# Fitting a nanobody to the transcription antiterminator LicT

The site on LicT, a transcription antiterminator from Bacillota, poses a mixed chemical problem. Its helices and loops present oily and aromatic side chains among charges of both signs, and a binder that covers the former must also accommodate the latter.

Target sequence, possibly one domain of the protein: MWEIKRFYREEFHVGLQALAFIQKETGVELDEDEAGFIALHLVNARVDKQQIDQTVVMTNIVQDILGIVKYHYGVVLDESSLNYTRFVTHLQYVAQRIINGELVESQDDFLYEHVKRKYNRAFKCMEKINHYLEAQHQVMLSRDECVYLTIHIFRVMERDTKEPDQF

Starting nanobody: QVQLQESGGGLVQAGGSLRLSCAASGSIFGIEVYGWYRQAPGKEREFVAGIFEDGDTGYADSVKGRFTISRDNDTVYLQMNSLKPEDTAVYYCAAIDFDDPPGSPDYRYWGQGTQVTVSS

The two are predicted to dock like this:
Amino acid sequence: MWEIKRFYREEFHVGLQALAFIQKETGVELDEDEAGFIALHLVNARVDKQQIDQTVVMTNIVQDILGIVKYHYGVVLDESSLNYTRFVTHLQYVAQRIINGELVESQDDFLYEHVKRKYNRAFKCMEKINHYLEAQHQVMLSRDECVYLTIHIFRVMERDTKEPDQF
Amino acid sequence: QVQLQESGGGLVQAGGSLRLSCAASGSIFGIEVYGWYRQAPGKEREFVAGIFEDGDTGYADSVKGRFTISRDNDTVYLQMNSLKPEDTAVYYCAAIDFDDPPGSPDYRYWGQGTQVTVSS
């Protein structure tokens, strides 16, 4: 049994209808496997287009945030470091949540006030990012998200001890 | 997966003391903050005390000077002294892993809670 029949029943049904139309117009008998191929193409085109659109928006958000961090600190980020890779991965997750319109509820102000005091430079960078998101994407980070972003900005700017001496 | 199990709750007279414990197990290596929260009947859950990996602590104003949070490896404690009837609540342990983004299932872990009842 085709995976498409099980999980994409509407698209498979459209494939069956397309098959019936083709058989009527050409007089050629086609089987259920051809309907499956039609349904698979419909699924792939739909998923690919939607995923491409979201990927472009997410990439732009991530690049804009990385630009804000670079400008705030006045340095070039080490794109080969583990902290950079983890930061980008988490930025992609945050961007995806924003695109999907998912809300994150804040549990308390303790972490927010602690992080503001303890990681003040990274917190100021996070405030610039939050302003960017409000201005360009009409969203604001929750306090828990502000804490999360501040921590990850701080980590990427700690610089691993294995960085080569440069200047 | 992180699992948190609270213990040490119970009934105590006003002015008395209790010590709550929270045993953390599972993938705890990435936990950077442990906290105690409480929820009285009909009220929202509120922050009580928190402890960071580096030993920094914080307290709600209502418990400062009476409660002390501490940590010994995988166990977090809340020493509660000079208890008042308004401290009556279910006390929850929480753990936070900053490697997990907010809103994910693994962002903040909660225990099942332990009842603290302070009689007048």

All structures and outcomes here are computed predictions, and none has been checked by experiment. Numbering is sequential along each chain and follows no antibody scheme. Mutations are always in the binder, and each mutant is built from and compared with the incumbent, the best design so far.

## Mutant 1

Problem: What does E32D+P101S do, shortening a CDR1 acid and removing a CDR3 proline?

Solution: Predicted affinity increases, and both mutations are carried forward. D32 keeps the salt bridge to target R155. S101 only grazes target Y93, where proline packed. Elsewhere, binder D56 gains a salt bridge to target R117, while binder P102 leaves target E145 and Y148. The loop may settle differently without proline, but neither mutation can be credited alone.

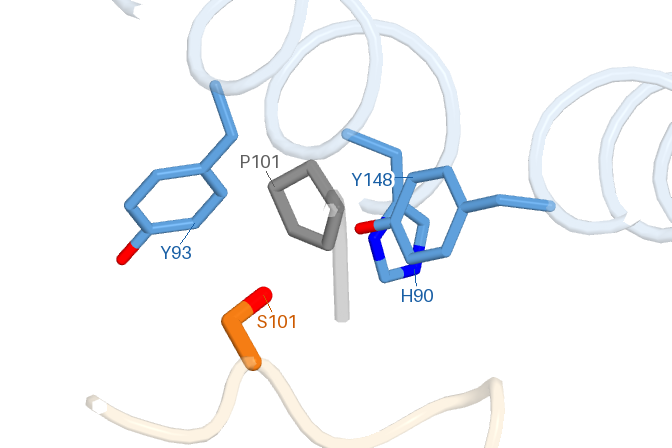
P101S near target H90, Y93 and Y148, with the old binder laid onto the new pose; close-ups show old side chains gray, new ones orange and target residues blue. These views use one predicted model apiece and draw its polar contacts as dashes; only those that persist from model to model count as bonds in the text.

## Mutant 2

Problem: How does F52R+R108Q fare, adding an arginine to CDR2 and taking one from CDR3?

Solution: Predicted affinity decreases sharply, and no reliable pose emerges. In the incumbent, F52 covers target F110, L111 and H114, while R108 pairs with target D108 and D144. Putting charge on an oily patch and removing it from beside acids could both be costly.

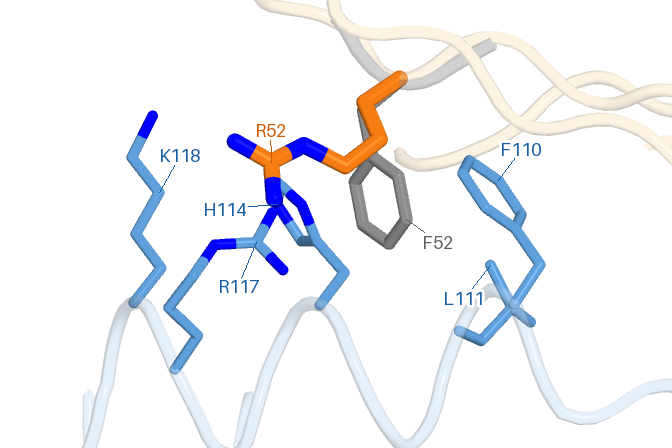
F52R, laid onto the earlier pose, with target F110, L111 and H114.

## Mutant 3

Problem: What happens when F98I+Y107E replaces two aromatic residues in CDR3?

Solution: Predicted affinity decreases. I98 reaches target Y148, I151 and H152, but lacks phenylalanine's contact with V147 and backbone hydrogen bond to H152. E107 finds no stable partner, whereas tyrosine hydrogen-bonded to target R97 and lay against V104, D144, E145 and Y148. Either loss could matter.

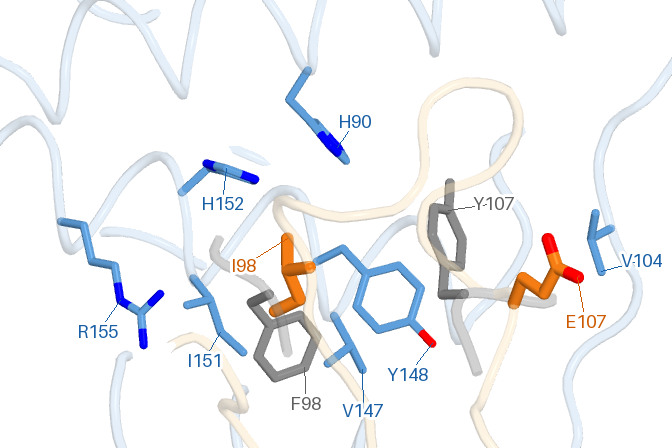
F98I+Y107E with target V104, V147, Y148, I151 and H152.

## Mutant 4

Problem: What does F98L do by itself, keeping this CDR3 position hydrophobic?

Solution: The result is a decrease in predicted affinity. Leucine retains target I151 but loses V147, Y148 and the backbone hydrogen bond to H152. Binder I96 gains packing against target L111, yet the broad, flat ring apparently fits this helical surface better.

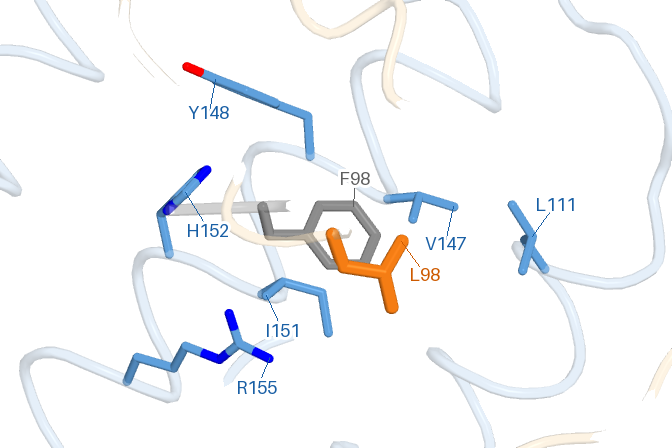
F98L with target V147, Y148, I151 and H152.

## Mutant 5

Problem: And what of F98I alone?

Solution: Predicted affinity again decreases. This time I98 keeps the backbone hydrogen bond and packs against target Y148, I151, H152 and R155. Every replacement so far misses target V147, suggesting that the ring's shape and reach matter beyond hydrophobicity.

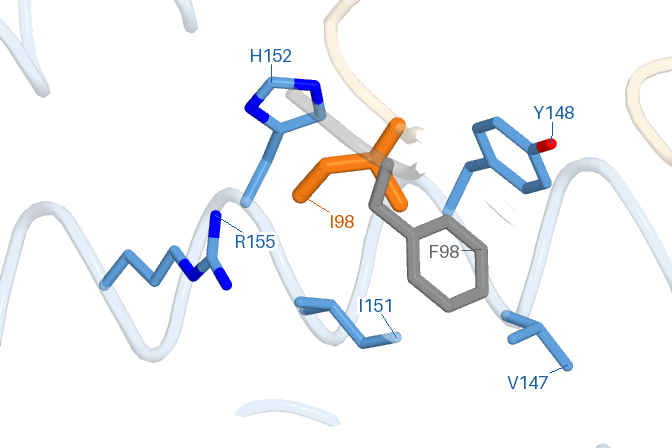
F98I with target V147, Y148, I151, H152 and R155.

## Mutant 6

Problem: How does the design respond to D106G+Y107P, which changes backbone flexibility in CDR3?

Solution: Predicted affinity is essentially unchanged, so the incumbent stays. P107 gives up the tyrosine's contacts, but binder P105 takes over target D144, E145 and Y148. G106 makes a backbone hydrogen bond to target Y148, where aspartate only brushed the surface. The loop seems able to cover this patch in more than one way.

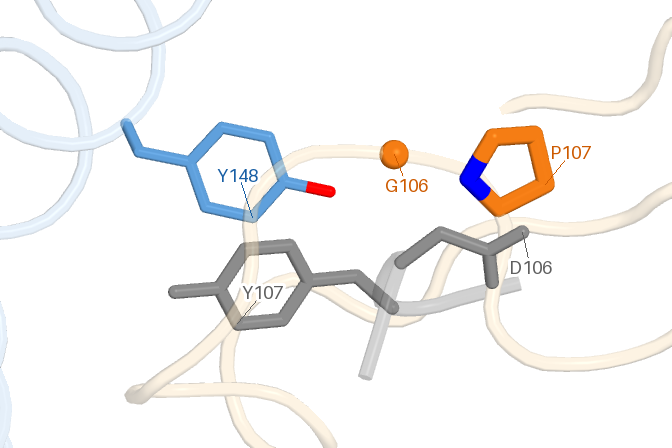
D106G+Y107P near target Y148, with the old binder laid onto the new pose.

## Mutant 7

Problem: What follows from F29I+G50R, in CDR1 and CDR2?

Solution: This pair decreases predicted affinity. I29 loses phenylalanine's packing against target R86. R50 lies on target F110 and L111, where glycine barely reached F110, and binder R108 loses its salt bridge to target D108. A bulky cation may suit this oily patch poorly, though the lost ring could also be responsible.

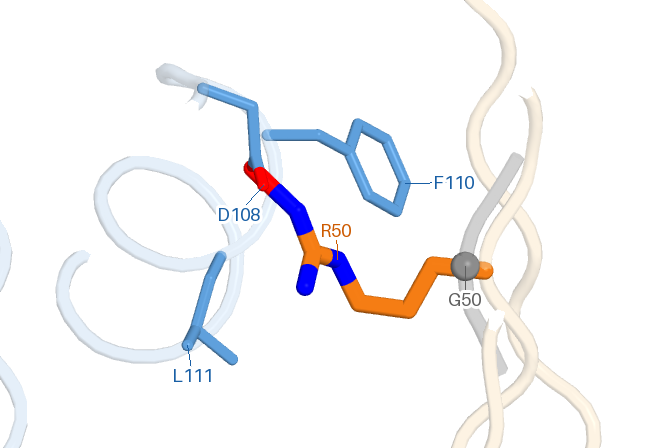
G50R with target D108, F110 and L111.

## Mutant 8

Problem: What is the effect of lengthening a CDR2 acid with D54E?

Solution: Predicted affinity holds steady, and the mutation is not kept. E54 preserves the salt bridge to target K118 and adds a hydrogen bond to H114. Binder D56, however, loses its bonds to target H114 and R117, so the changes may cancel.

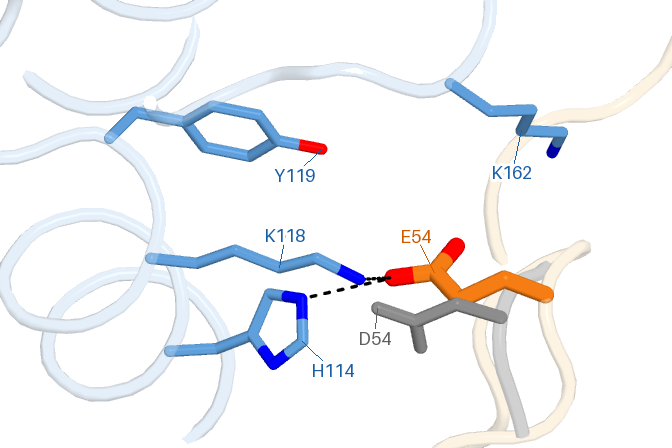
D54E with target H114, K118 and Y119.

## Mutant 9

Problem: How does D32Y+G50I+R108Q fare, altering all three CDRs?

Solution: There is a large decrease in predicted affinity. The pose shifts, and Y32 trades the salt bridge with target R155 for contacts with Y119 and I151. I50 reaches target L111, but binder F52 slips off target F110. Q108 lacks arginine's salt bridges to target D108 and D144. Both mutants containing R108Q fare badly, though neither isolates it.

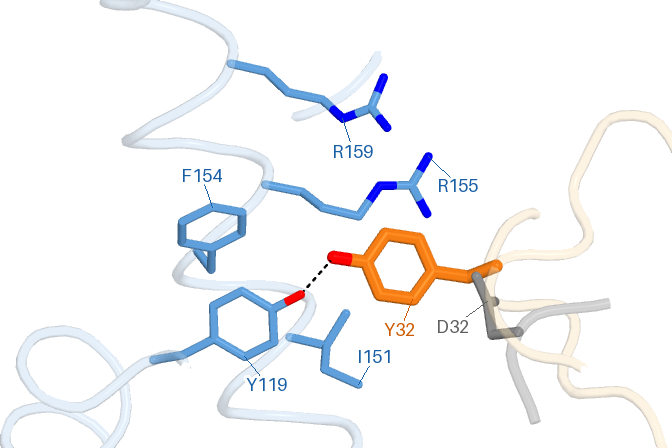
D32Y with target Y119, I151 and R155.

## Mutant 10

Problem: What does Y107E do in CDR3 without an accompanying mutation?

Solution: It leaves predicted affinity about level, and the incumbent stays. Glutamate merely skims target Y148, but binder P105 again moves onto target D144, E145 and Y148, plausibly compensating for the tyrosine. Together with mutant 5, this points to F98I as the main cost in mutant 3.

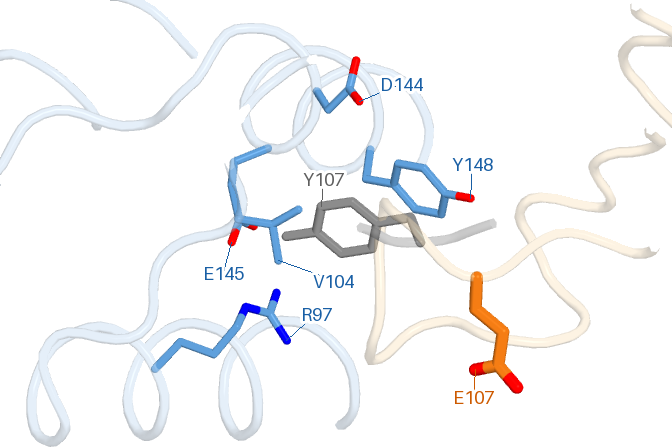
Y107E with target R97, V104, D144, E145 and Y148.

## Mutant 11

Problem: What comes of F52L+F98L+D99E, three conservative substitutions in CDR2 and CDR3?

Solution: Predicted affinity decreases steeply. L52 keeps target H114 but leaves F110 and L111, while L98 loses target V147 and the hydrogen bond to H152. E99 retains the salt bridge to target R155 and adds one to R86. F98L is already unfavorable alone, and uncovering a second hydrophobic patch may deepen the loss.

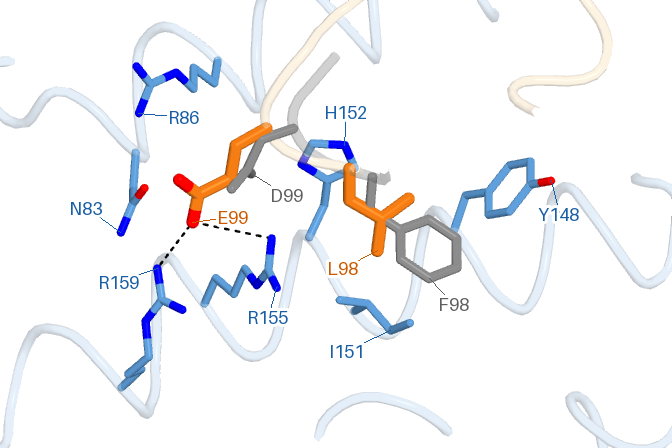
F98L+D99E with target R86, Y148, I151, H152 and R155.

## Mutant 12

Problem: How does D99T+P105I, which gives CDR3 two branched side chains, compare?

Solution: Predicted affinity decreases. T99 rests against target H152 but cannot replace aspartate's salt bridge to R155. I105 packs on target V104, which proline only grazed, and binder R108 loses its pairing with target D144. The missing charge interactions are a plausible cause, although the mutations are not separated.

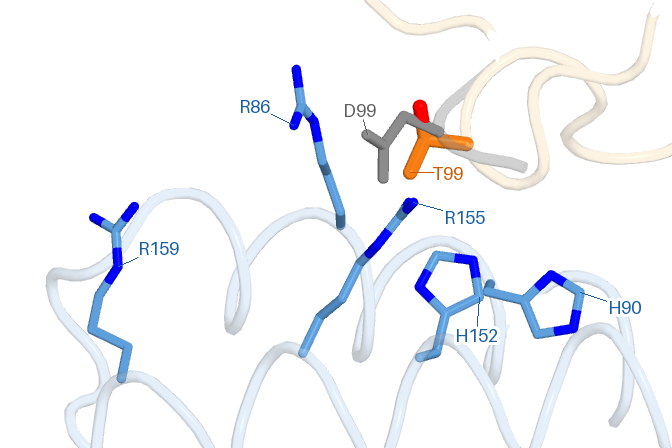
D99T with target R86, H152, R155 and R159.

## Mutant 13

Problem: What happens when S101L exchanges a small polar CDR3 residue for an oily one?

Solution: Predicted affinity increases, and S101L joins the incumbent. Serine hardly reached the target, whereas leucine packs against its T89, H90 and Y93. This single mutation probably helps by covering helix surface that serine left open, even though binder Y107 loses contact with target D144.

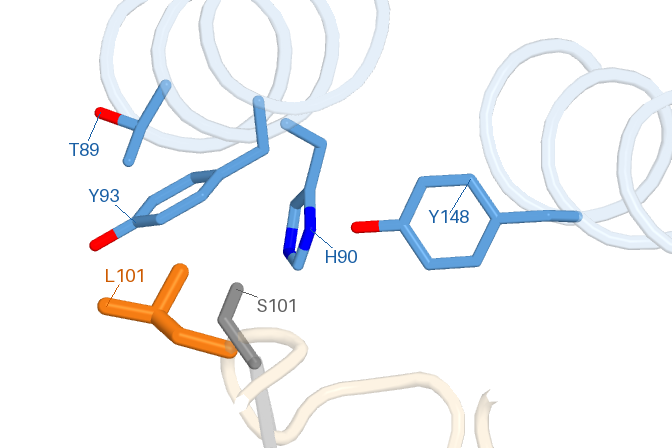
S101L with target T89, H90, Y93 and Y148.

## Mutant 14

Problem: How does F98L behave now that leucine occupies binder position 101?

Solution: It causes a large decrease in predicted affinity. As in mutant 4, leucine holds only target I151. Here binder D32 and D99 also lose their salt bridges to target R155, suggesting that the ring helps position the nearby acids.

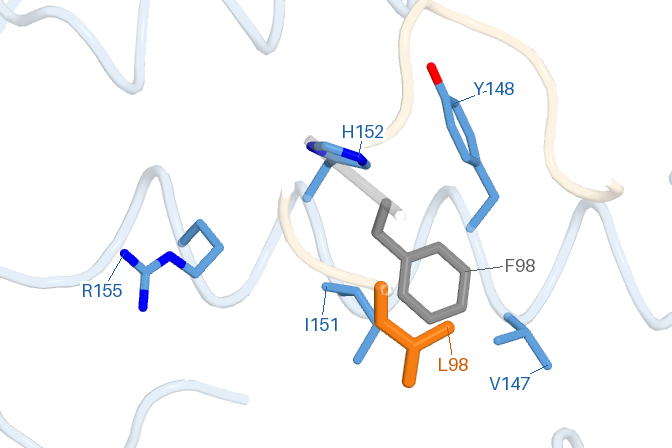
F98L with target V147, Y148, I151, H152 and R155.

## Mutant 15

Problem: What does adding one carbon in CDR1 through V33I do?

Solution: Predicted affinity decreases. Both side chains pack against target L111, so the local contact does not explain the result. The extra bulk may nudge neighboring loops: binder D56 exchanges target H114 and R117 for K118, and binder D99 loses a salt bridge to target R159.

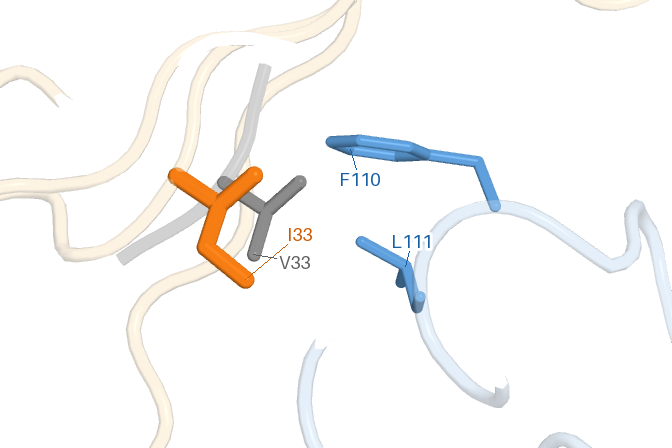
V33I with target F110 and L111.

## Mutant 16

Problem: What is the outcome when D54S+D56S neutralizes two CDR2 acids?

Solution: Predicted affinity decreases greatly. D54 paired with target K118, and D56 bonded to target H114 and R117, whereas the serines scarcely touch this helix. Its basic edge appears to need some acidic or hydrogen-bonding partner, but the double mutant cannot show which aspartate matters more.

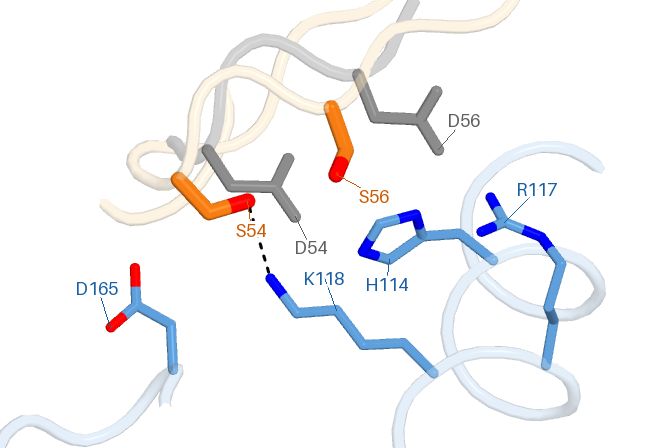
D54S+D56S with target H114, R117 and K118.

## Mutant 17

Problem: How does I96L fare, moving a side-chain branch at the base of CDR3?

Solution: A decrease in predicted affinity follows. Isoleucine lightly touches target L111, while leucine packs against target Y148, and binder D99 loses its salt bridge to target R159. The contacts offer no clear explanation, though the branch position may influence loop shape.

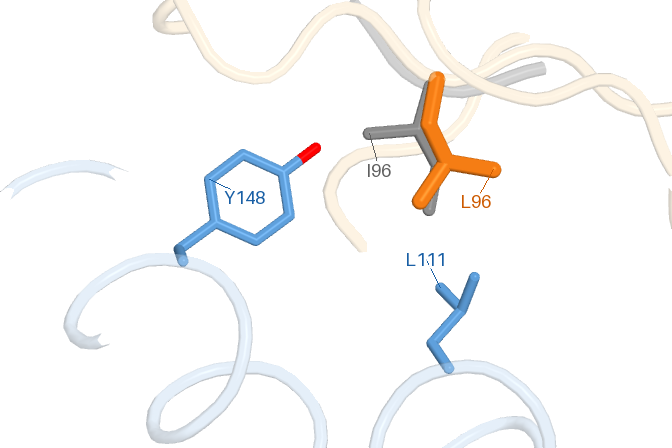
I96L with target L111 and Y148.

## Mutant 18

Problem: What does E53Q+D56G+S104R do, removing two CDR2 acids and adding a CDR3 arginine?

Solution: Predicted affinity increases, and all three mutations are kept. Q53 loses a faint contact with target R155, G56 gives up the bonds to target H114 and R117, and R104 only brushes target R97, V104 and Y148.

The gain may be indirect. Binder F52 extends onto target V115, and the backbone of binder G103 hydrogen-bonds to target R97. Binder D54 trades its salt bridge with target K118 for a hydrogen bond to H114. No single mutation can be credited, but D56 is evidently dispensable in this combination.

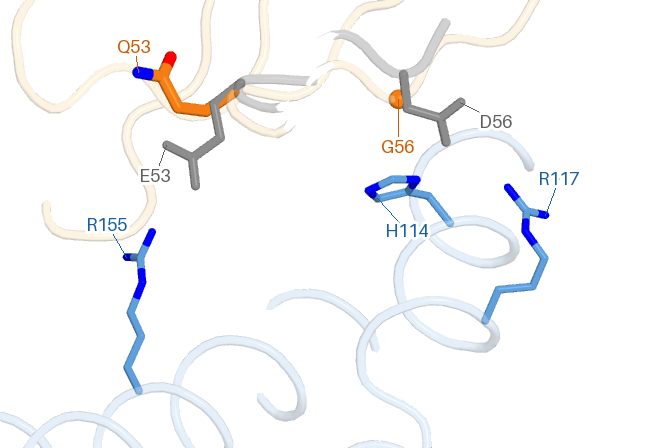
E53Q+D56G with target H114, R117 and R155.

## What LicT wants from a binder

Mutant 18 is the best design overall, with a confidently modelled interface and predicted affinity far above the start. Its net changes are E32D+E53Q+D56G+P101L+S104R.

Final nanobody: QVQLQESGGGLVQAGGSLRLSCAASGSIFGIDVYGWYRQAPGKEREFVAGIFQDGGTGYADSVKGRFTISRDNDTVYLQMNSLKPEDTAVYYCAAIDFDDLPGRPDYRYWGQGTQVTVSS

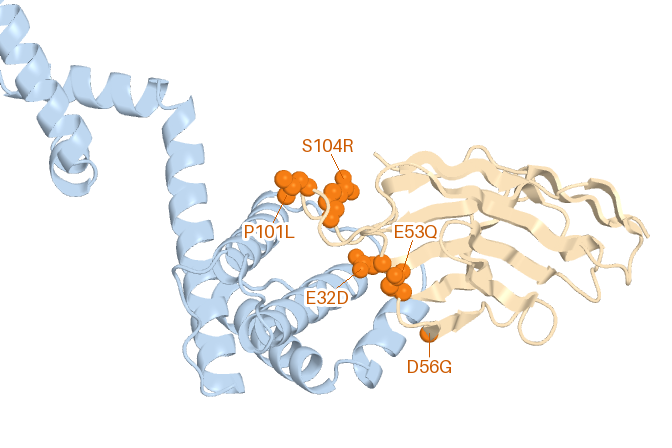
The final complex, with the target pale blue, the binder pale orange and side chains that differ from the start as orange spheres.

The predictions favor hydrophobic anchors of particular shapes. The clearest is binder F98, against target V147 and I151 with a backbone hydrogen bond to H152. Leucine at binder position 101 suits target Y93. Binder F52, supported by V33 and framework F47, covers the patch formed by target F110, L111, H114 and V115, although F52 is never changed alone.

Around these anchors, the predictions favor acids at binder positions 32 and 99, facing target R155 and R159. An acid at position 54 suits the target's H114 edge, and binder Y37 hydrogen-bonds to target D108. Binder position 107 is more forgiving, apparently because P105 can cover the same surface.

The changes to avoid are aliphatic replacements for binder F98, the seemingly mild V33I and I96L, and removing both D54 and D56. Bulky residues at binder position 50 and the loss of binder R108 also warrant caution, though that evidence comes only from combined mutations.